Client: My target is a Bacteroidales 3-hydroxymyristoyl/3-hydroxydecanoyl-(acyl carrier protein) dehydratase: MNPYISHFQYPVYSGDSVLELIPQREPMVMVDKFFGIDDRDSFSGLTVTEGNLFCCNGILTEEGVIEHFAQSAAARIGFLFVQNNETVPVGFIGAVSKFSIHAYPRVGNELLTVVSIIQEVENITLAGVKSWVEDELIAEGELKIYLNK

My starting antibody Fv, with heavy (HC) and light (LC) chains each numbered sequentially, is: VH: DVQLQESGPSLVKPSQTLSLTCSVTGDFDPSGYWSWIRKFPGNRLEYMGYVRYSGKAYYNPSLKSRISITRDTSKNQYYLDLNSVTTEDTATYYCANSNYDYWGQGTLVTVSA VL: DIVLTQSPATLSVTPGNSVSLSCRASQSISTYLHWYQQKSHESPRLLIKATSIRVSGIPSRFSGSGSGTDFTLSINSVETEDFGMYFCQQLYDEPYTFGGGTKLEIK

Modelled complex:
């Protein structure tokens, strides 16, 4: 069961417009939809395609899911700065911890991903991340995000 | 750049099925959601529905008994079928990406005996 | 369905003057509102997404504001190419309805 499914109905940014939120460029783009923020949660997506750099034999690898998590967090931050007409800062994803993959996404699947802020101290943010394909939780973990402002 | 182009008949008889194709070219984004919107005479816009890359479609409840939106990802094409049309379905039909920043040129479909 | 009411229906303005167009929702839609311009014989053109985010390539004279139920599109120093129809669309809940439009015309 995806308890957030109602937040994934329409993206504010999709395709090329997501590049306004993140510094990555093709072939390294691993987020292709951003749906918005509600309270401390942000919502992003990725459709797995046959040409994706992180696909092997029709399956998105663990490394691809981790990169999608990192870029989902980056997109959240980019959206907040763009909303305030501010320049998107350069940031780093320092660590992915407590990572668990429960199922590997396949070509044609759409990852629907929630980034939830756990704690913010100065320029460091701790966030939880969960990703679904339809109603199946396929992966989860935690991120530390470092911003240079 | 992404380019969208609607194609199909410009004249359809009442009670028939209106069938349109949206062809997507350029810097195609297969990850998007692809919507159909129509504009009636008198400048009223109506959201019709959309389809995800997975093939799952969502429809305006006012049309749900008559509408089908499908896709063929190998051809990068998206399809609208509207059954049992009447003269009230005369409109300009547009396809657009889910972000609504790219629209087709639109195609006028007249429903007339 | 969420109803979007745009006012005025027609707005006549002399080029160089500034205008504001209103879109009101029948319930709160947070900030999930897009603004479009549509000129004769053209497709809608997205101007503002999510209430206030100007789309790349849209002139800075266009700006959006509001939240909840009351939204405004502002055009500073209207230019002759700005005349046409303006629509709002909510993306808060299905069906993603449009407003009835405001016609911006030369005075």
């Amino acid at each position: 069961m995806n308890p957030y499914i109602s937040h994934f109905q329409y993206p504010v940014y999709s395709g090329d417009s997501v590049l306004e939120l993140i510094p990555q460029r093709e072939p390294m783009v691993m987020v292709d939809k951003f749906f918005g923020i509600d309270d401390r949660d942000s919502f992003s997506g990725l459709t797995v395609t046959e040409g994706n750099l992180f696909c092997c034999n029709g399956i998105l690898t663990e490394e691809g899911v981790i990169e999608h998590f990192a870029q989902s967090a980056a997109a959240r931050i980019g959206f907040l700065f763009v909303q305030n007409n501010e320049t998107v800062p350069v940031g780093f994803i320092g660590a992915v911890s407590k990572f668990s993959i429960h199922a590997y996404p396949r070509v044609g699947n759409e990852l629907l991903t929630v980034v939830s802020i756990i704690q913010e101290v100065e320029n460091i943010t701790l966030a939880g991340v969960k990703s679904w394909v339809e109603d199946e939780l396929i992966a989860e973990g935690e991120l530390k995000i470092y911003l240079n402002k | 750049d992404v380019q969208l182009q609607e194609s199909g008949p410009s004249l359809v008889k009442p009670s028939q099925t209106l069938s349109l194709t949206c062809s997507v070219t350029g810097d195609f984004d297969p990850s998007g959601y692809w919507s159909w919107i129509r504009k009636f005479p008198g400048n009223r816009l109506e959201y019709m529905g959309y389809v995800r890359y997975s093939g799952k479609a969502y429809y305006n409840p006012s049309l749900k008994s008559r509408i089908s939106i499908t896709r063929d990802t190998s051809k990068n094409q998206y399809y609208l079928d509207l059954n049992s049309v009447t003269t009230e379905d005369t409109a300009t039909y547009y396809c657009a990406n889910s972000n609504y920043d790219y629209w087709g040129q639109g195609t006028l479909v007249t429903v007339s005996a | 369905d969420i109803v979007l009411t745009q006012s005025p229906a027609t707005l006549s303005v002399t080029p160089g003057n500034s205008v504001s167009l209103s879109c009101r929702a029948s319930q709160s839609i947070s900030t999930y509102l897009h603004w479009y311009q549509q000129k004769s014989h053209e497709s809608p053109r997205l101007l503002i997404k999510a209430t206030s985010i100007r789309v790349s390539g849209i002139p800075s004279r266009f700006s959006g504001s509001g939240s909840g139920t009351d939204f405004t599109l502002s055009i500073n120093s209207v230019e002759t190419e700005d005349f046409g129809m303006y629509f709002c669309q909510q993306l808060y809940d299905e069906p993603y309805t449009f407003g009835g439009g405001t016609k911006l015309e030369i005075k």

Consultant: All structures and binding outcomes here are computed predictions, not measurements.

Client: Would HC Y53→H with LC Y92→Q be a step backward?

Consultant: Yes, predicted binding worsens sharply. HC Y53 rests against target T47 and G108, while LC Y92 has no stable contact. The variant cannot be placed reliably, so neither substitution can be singled out.

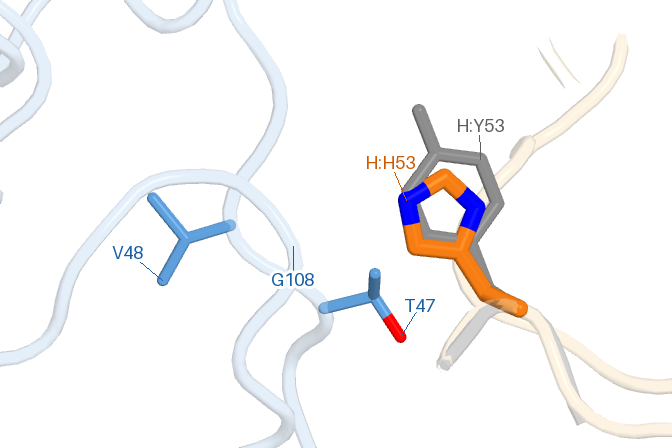
HC Y53→H overlaid on the parent pose near target T47, V48 and G108, with the old side chain gray, the new one orange and target residues blue. Dashes in these pictures mark polar contacts in a single prediction; some don't hold up in repeat predictions, and the text doesn't count them.

Client: Does LC Y96→F outperform the parent sequence?

Consultant: It does in the predictions, and is carried forward. Either ring lies against target Q9 and Y10, so the hydroxyl seems dispensable. LC D93 and the LC E94 backbone gain hydrogen bonds to target Q9, perhaps explaining the improvement.

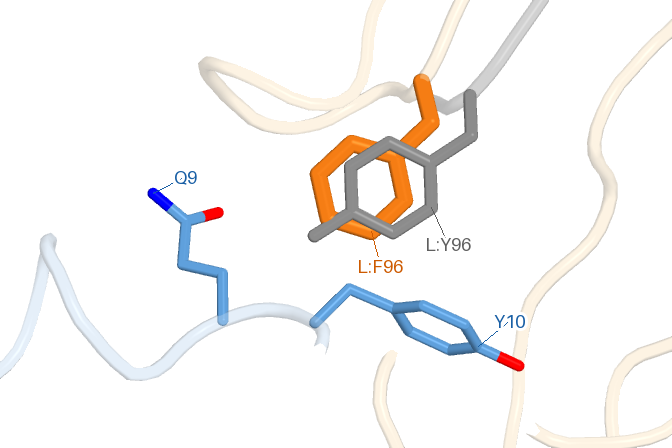
LC Y96→F beside target Q9 and Y10.

Client: How would HC Y100→W change engagement with the target?

Consultant: It greatly weakens predicted engagement, leaving no dependable pose. This CDR-H3 tyrosine sits against target Y10, where the larger indole may not fit.

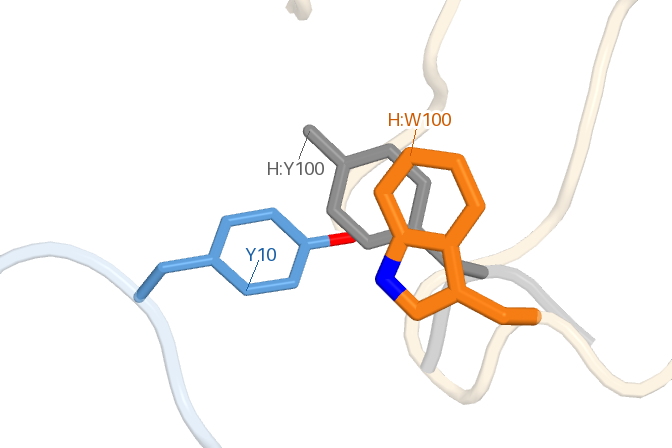
HC Y100→W beside target Y10.

Client: Would HC Y33→H with HC Y53→K be a setback?

Consultant: Yes, a large predicted one. HC Y33, in CDR-H1, contacts target Y10, P11 and K33 and hydrogen-bonds to E110. The variant adopts a different pose, with the histidine against target E26 and the lysine finding no lasting partner. Losing both tyrosines probably unseats the antibody.

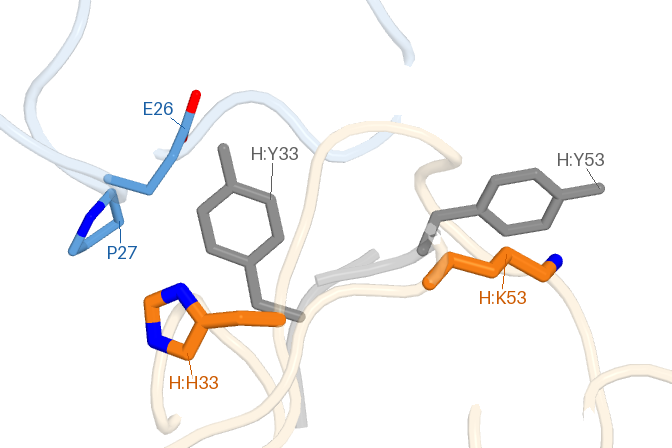
HC Y33→H and HC Y53→K near target E26 and P27, with the parent overlaid on the new pose.

Client: Is it correct that HC S54→T with LC Y92→Q beats the parent sequence?

Consultant: No, it is predicted to do far worse, with no clear pose. HC S54 only grazes target G108, and LC Y92 target Q9, which explains little. Both variants containing LC Y92→Q fare badly, but it is never tested alone.

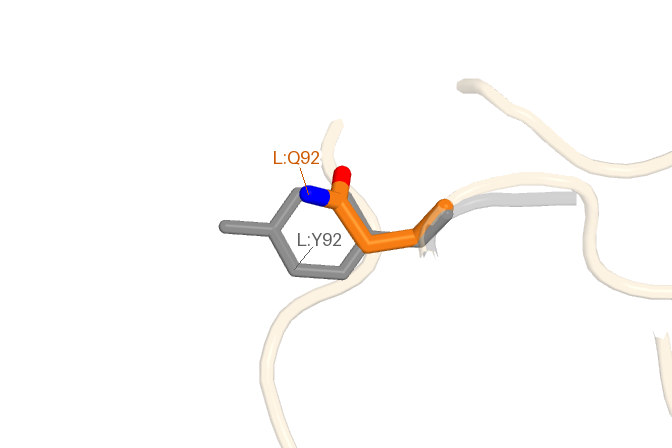
LC Y92→Q overlaid on the parent pose, with no target residue close enough to draw.

Client: What would HC D29→N with HC Y50→I do to engagement?

Consultant: Predicted engagement hardly changes. Asparagine removes a negative charge near target D32 but loses a hydrogen bond to the target G15 backbone. Isoleucine gives up the tyrosine's bond to the target Q9 backbone and its packing against Y10. Charge relief and new contacts, including HC Y58 with target I5, may offset those losses.

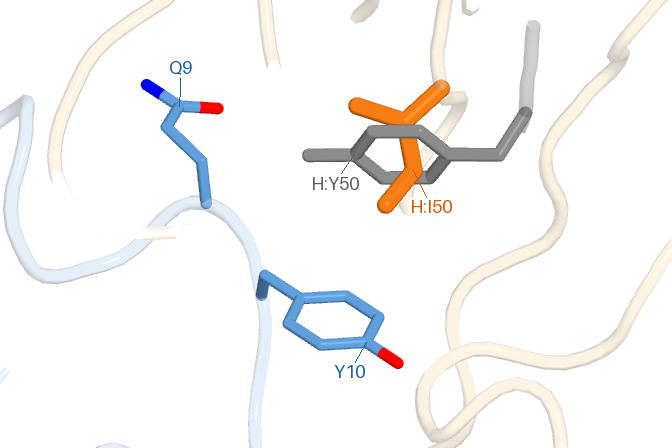
HC Y50→I beside target Q9 and Y10.

Client: Would HC Y33→P with HC Y50→F set the binder back?

Consultant: Yes, predicted binding falls steeply, and the pose is unresolved. The pair removes the hydroxyls available to target E110 and the Q9 backbone. Proline also sacrifices the ring against target P11 and may distort CDR-H1.

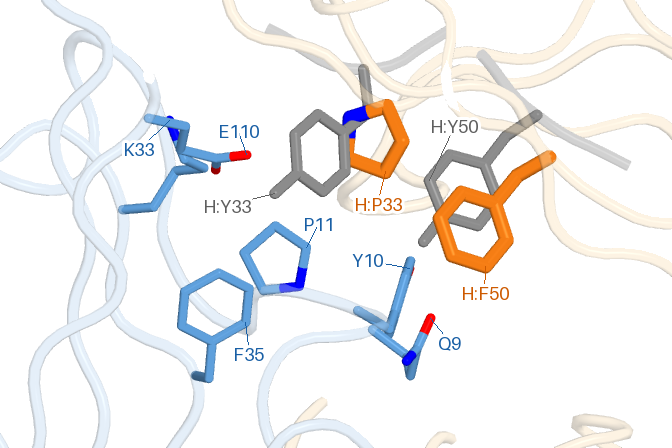
HC Y33→P and HC Y50→F among target Q9, Y10, P11, K33, F35 and E110.

Client: Does HC N99→S outperform the parent sequence?

Consultant: No, predicted performance is on par. Asparagine hydrogen-bonds to target S17 and the S14 backbone, while the shorter serine bonds only to S14, through both backbone and side chain. That looks like an even trade.

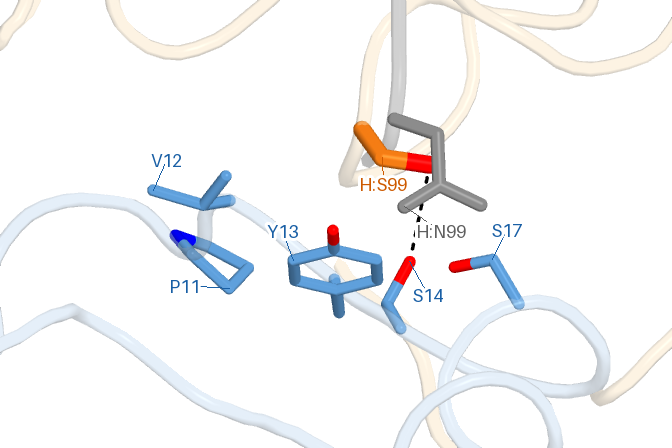
HC N99→S near target Y13, S14 and S17.

Client: How would HC G32→D together with HC N99→S affect engagement?

Consultant: It strengthens predicted engagement, and both join the parent sequence. Glycine has no stable contact, whereas aspartate hydrogen-bonds to target S14. HC S99 bonds there too and rests against target Y13, while HC N97 and D101 gain bonds to target S14 and S17, respectively. Since the serine alone is neutral, the aspartate probably makes the difference, at least in this pairing.

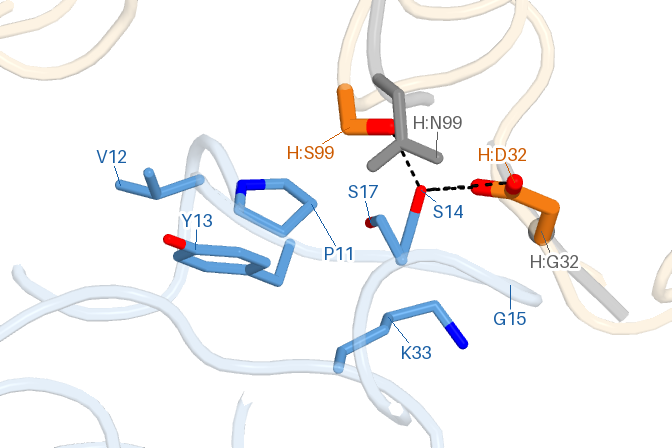
HC G32→D and HC N99→S around target Y13, S14, G15 and S17.

Client: Would LC Y32→F with LC L91→Y be a step backward?

Consultant: No, the prediction is more like standing still. Phenylalanine swaps a hydrogen bond to the target I37 backbone for packing against that residue. The new tyrosine keeps leucine's contact with target Y10 and adds V12, but CDR-H3 loses backbone bonds to target Y10 and S14. These changes may cancel out.

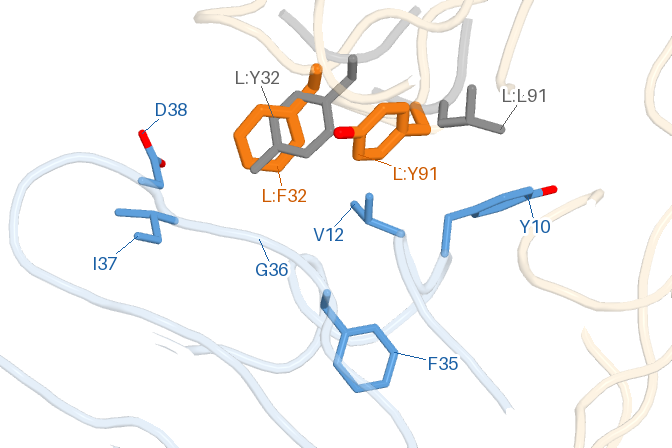
LC Y32→F and LC L91→Y near target Y10, V12 and I37.

Client: Is HC Y33→N with LC I53→F better than the parent sequence?

Consultant: No, it is predicted to be much worse, with no credible pose. Asparagine lacks the ring that covers target P11, K33, F35 and E110. LC I53, in CDR-L2, nestles against the target helix at F79, V82 and Q83, where phenylalanine might be too bulky. Either could be responsible.

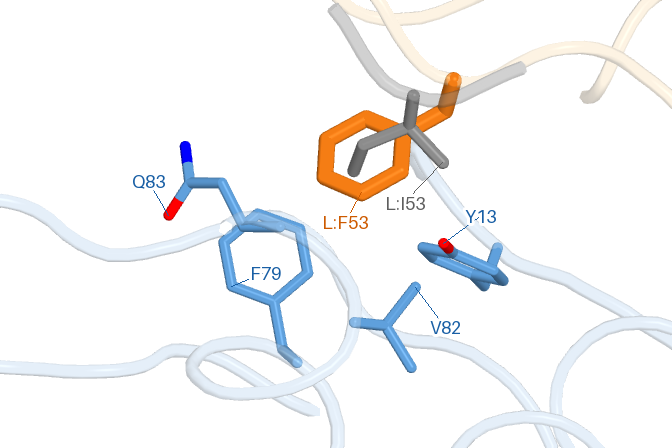
LC I53→F near target Y13, F79, V82 and Q83.

Client: How would HC S98→G with LC L91→I change engagement?

Consultant: Predicted engagement strengthens, and both are kept. Glycine retains the backbone bond to target Y10, though serine's contacts with P11 and S14 go. Isoleucine touches target V12 as well as Y10. HC D32 now packs against target S14, LC Y32 reaches V12, and HC Y102 bonds to D16. The pair may allow a closer fit, but their contributions cannot be separated.

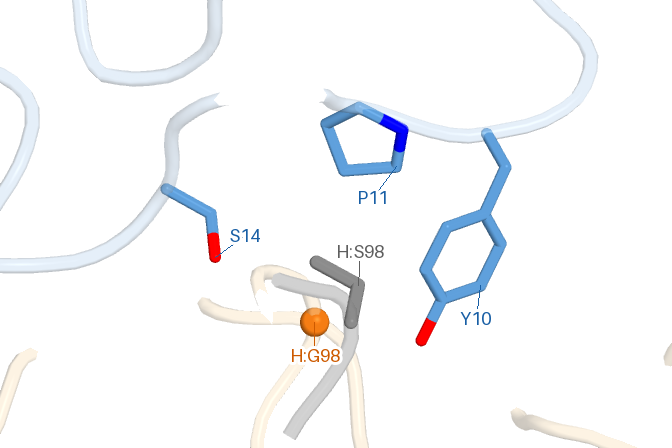
HC S98→G near target Y10, P11 and S14.

Client: Would HC G98→S with HC Y100→F cost the binder anything?

Consultant: Yes, predicted binding worsens. Serine regains contact with target P11 and a bond to S14, but HC D32 stops packing against target S14. Phenylalanine still meets target Y10. Either the restored side chain or the missing hydroxyl could be the cause.

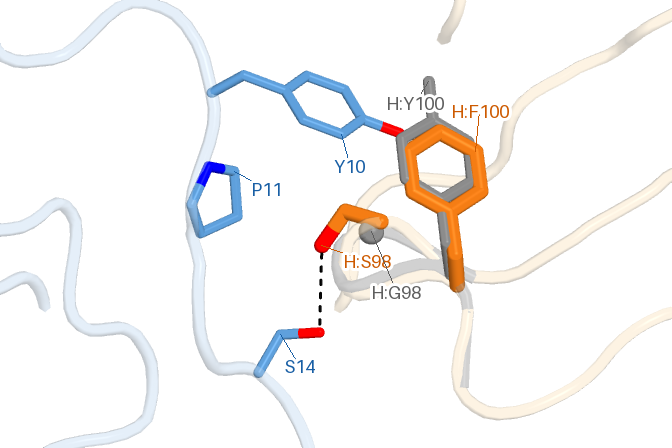
HC G98→S and HC Y100→F near target Y10, P11 and S14.

Client: Does HC Y50→W with LC H34→R outperform the parent sequence?

Consultant: No, it is predicted to underperform. Tryptophan touches target Q9 but loses the bond to its backbone and the contact with Y10. Where histidine only brushes target V12, arginine reaches Y10 and bonds to the P11 backbone. HC G98 loses its bond to target Y10, suggesting that the larger side chains crowd this area.

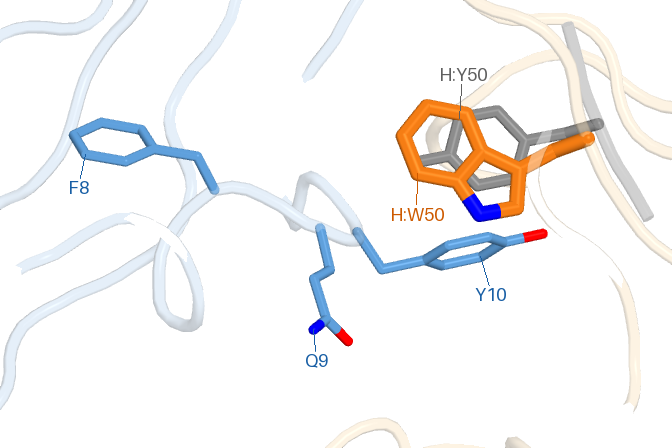
HC Y50→W beside target F8, Q9 and Y10.

Client: What would HC Y33→S alone do to engagement?

Consultant: It weakens predicted engagement drastically. Serine keeps none of the tyrosine's contacts with target P11, K33, F35 and E110. HC S31 also loses its bond to target K33, and HC Y53 its contact with G108. A hydroxyl evidently achieves little here without the ring's reach and surface.

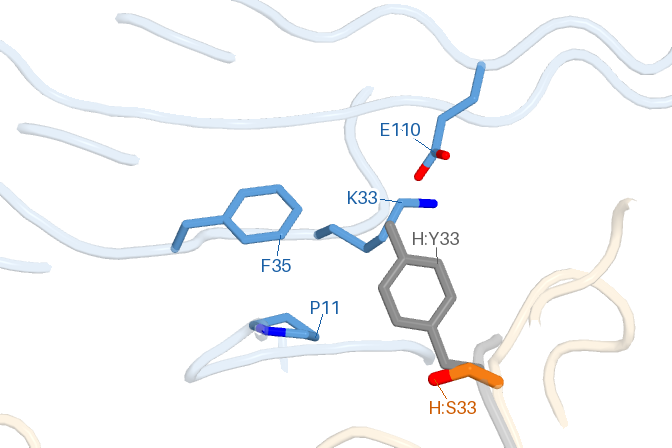
HC Y33→S among target P11, K33, F35 and E110.

Client: Would HC Y33→H with HC S99→G be a step backward?

Consultant: Yes, predicted binding declines. Histidine still lies against target P11 and K33 but misses F35 and E110, so a smaller ring seems only a partial substitute. Glycine keeps a backbone bond to target S14 but loses serine's other bonds and its packing against Y13 and S14. Both may contribute.

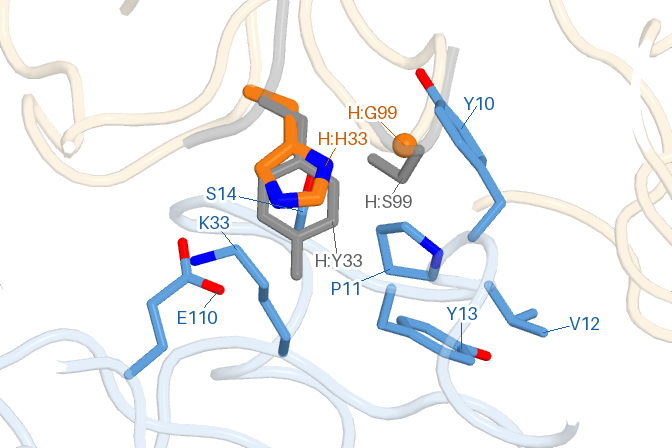
HC Y33→H and HC S99→G near target P11, Y13, S14, K33 and E110.

Client: Which design is best overall?

Consultant: The one carrying HC G32→D, S98→G and N99→S with LC L91→I and Y96→F. It is predicted to bind far better than the starting antibody, with a confidently modelled interface.

Its sequence is: VH: DVQLQESGPSLVKPSQTLSLTCSVTGDFDPSDYWSWIRKFPGNRLEYMGYVRYSGKAYYNPSLKSRISITRDTSKNQYYLDLNSVTTEDTATYYCANGSYDYWGQGTLVTVSA VL: DIVLTQSPATLSVTPGNSVSLSCRASQSISTYLHWYQQKSHESPRLLIKATSIRVSGIPSRFSGSGSGTDFTLSINSVETEDFGMYFCQQIYDEPFTFGGGTKLEIK

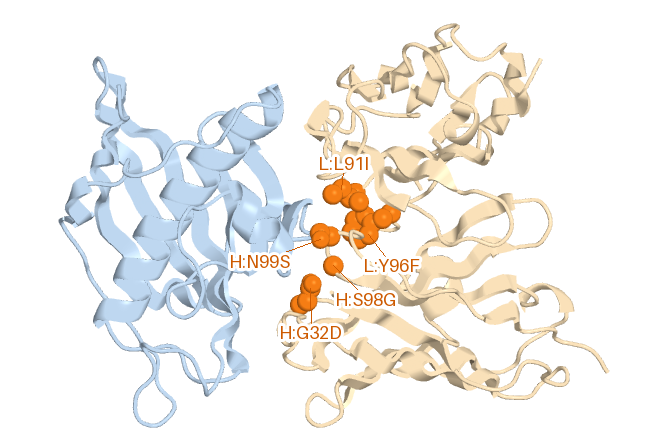
The final complex, with the target pale blue, the binder pale orange and side chains that differ from the start as orange spheres.

Client: What does this target want from a binder?

Consultant: The predictions favor a close fit along target Q9 to S17, supported by tyrosine at HC 33, which spans target P11, K33 and F35 and bonds to E110. HC R52 adds a salt bridge to target E110, and HC Y53 covers T47 and G108.

Around target Y10, they favor aromatic and hydrophobic side chains: HC Y50 and Y100, LC F96 and LC I91, the last adopted together with glycine at HC 98. Target S14 suits short hydrogen-bonding partners, HC D32 and S99, while LC I53 supplies aliphatic packing against the target helix.

They argue against replacing HC Y33 or putting tryptophan at HC 100 and, less conclusively, against extra bulk at HC 50 with LC 34, or glutamine at LC 92.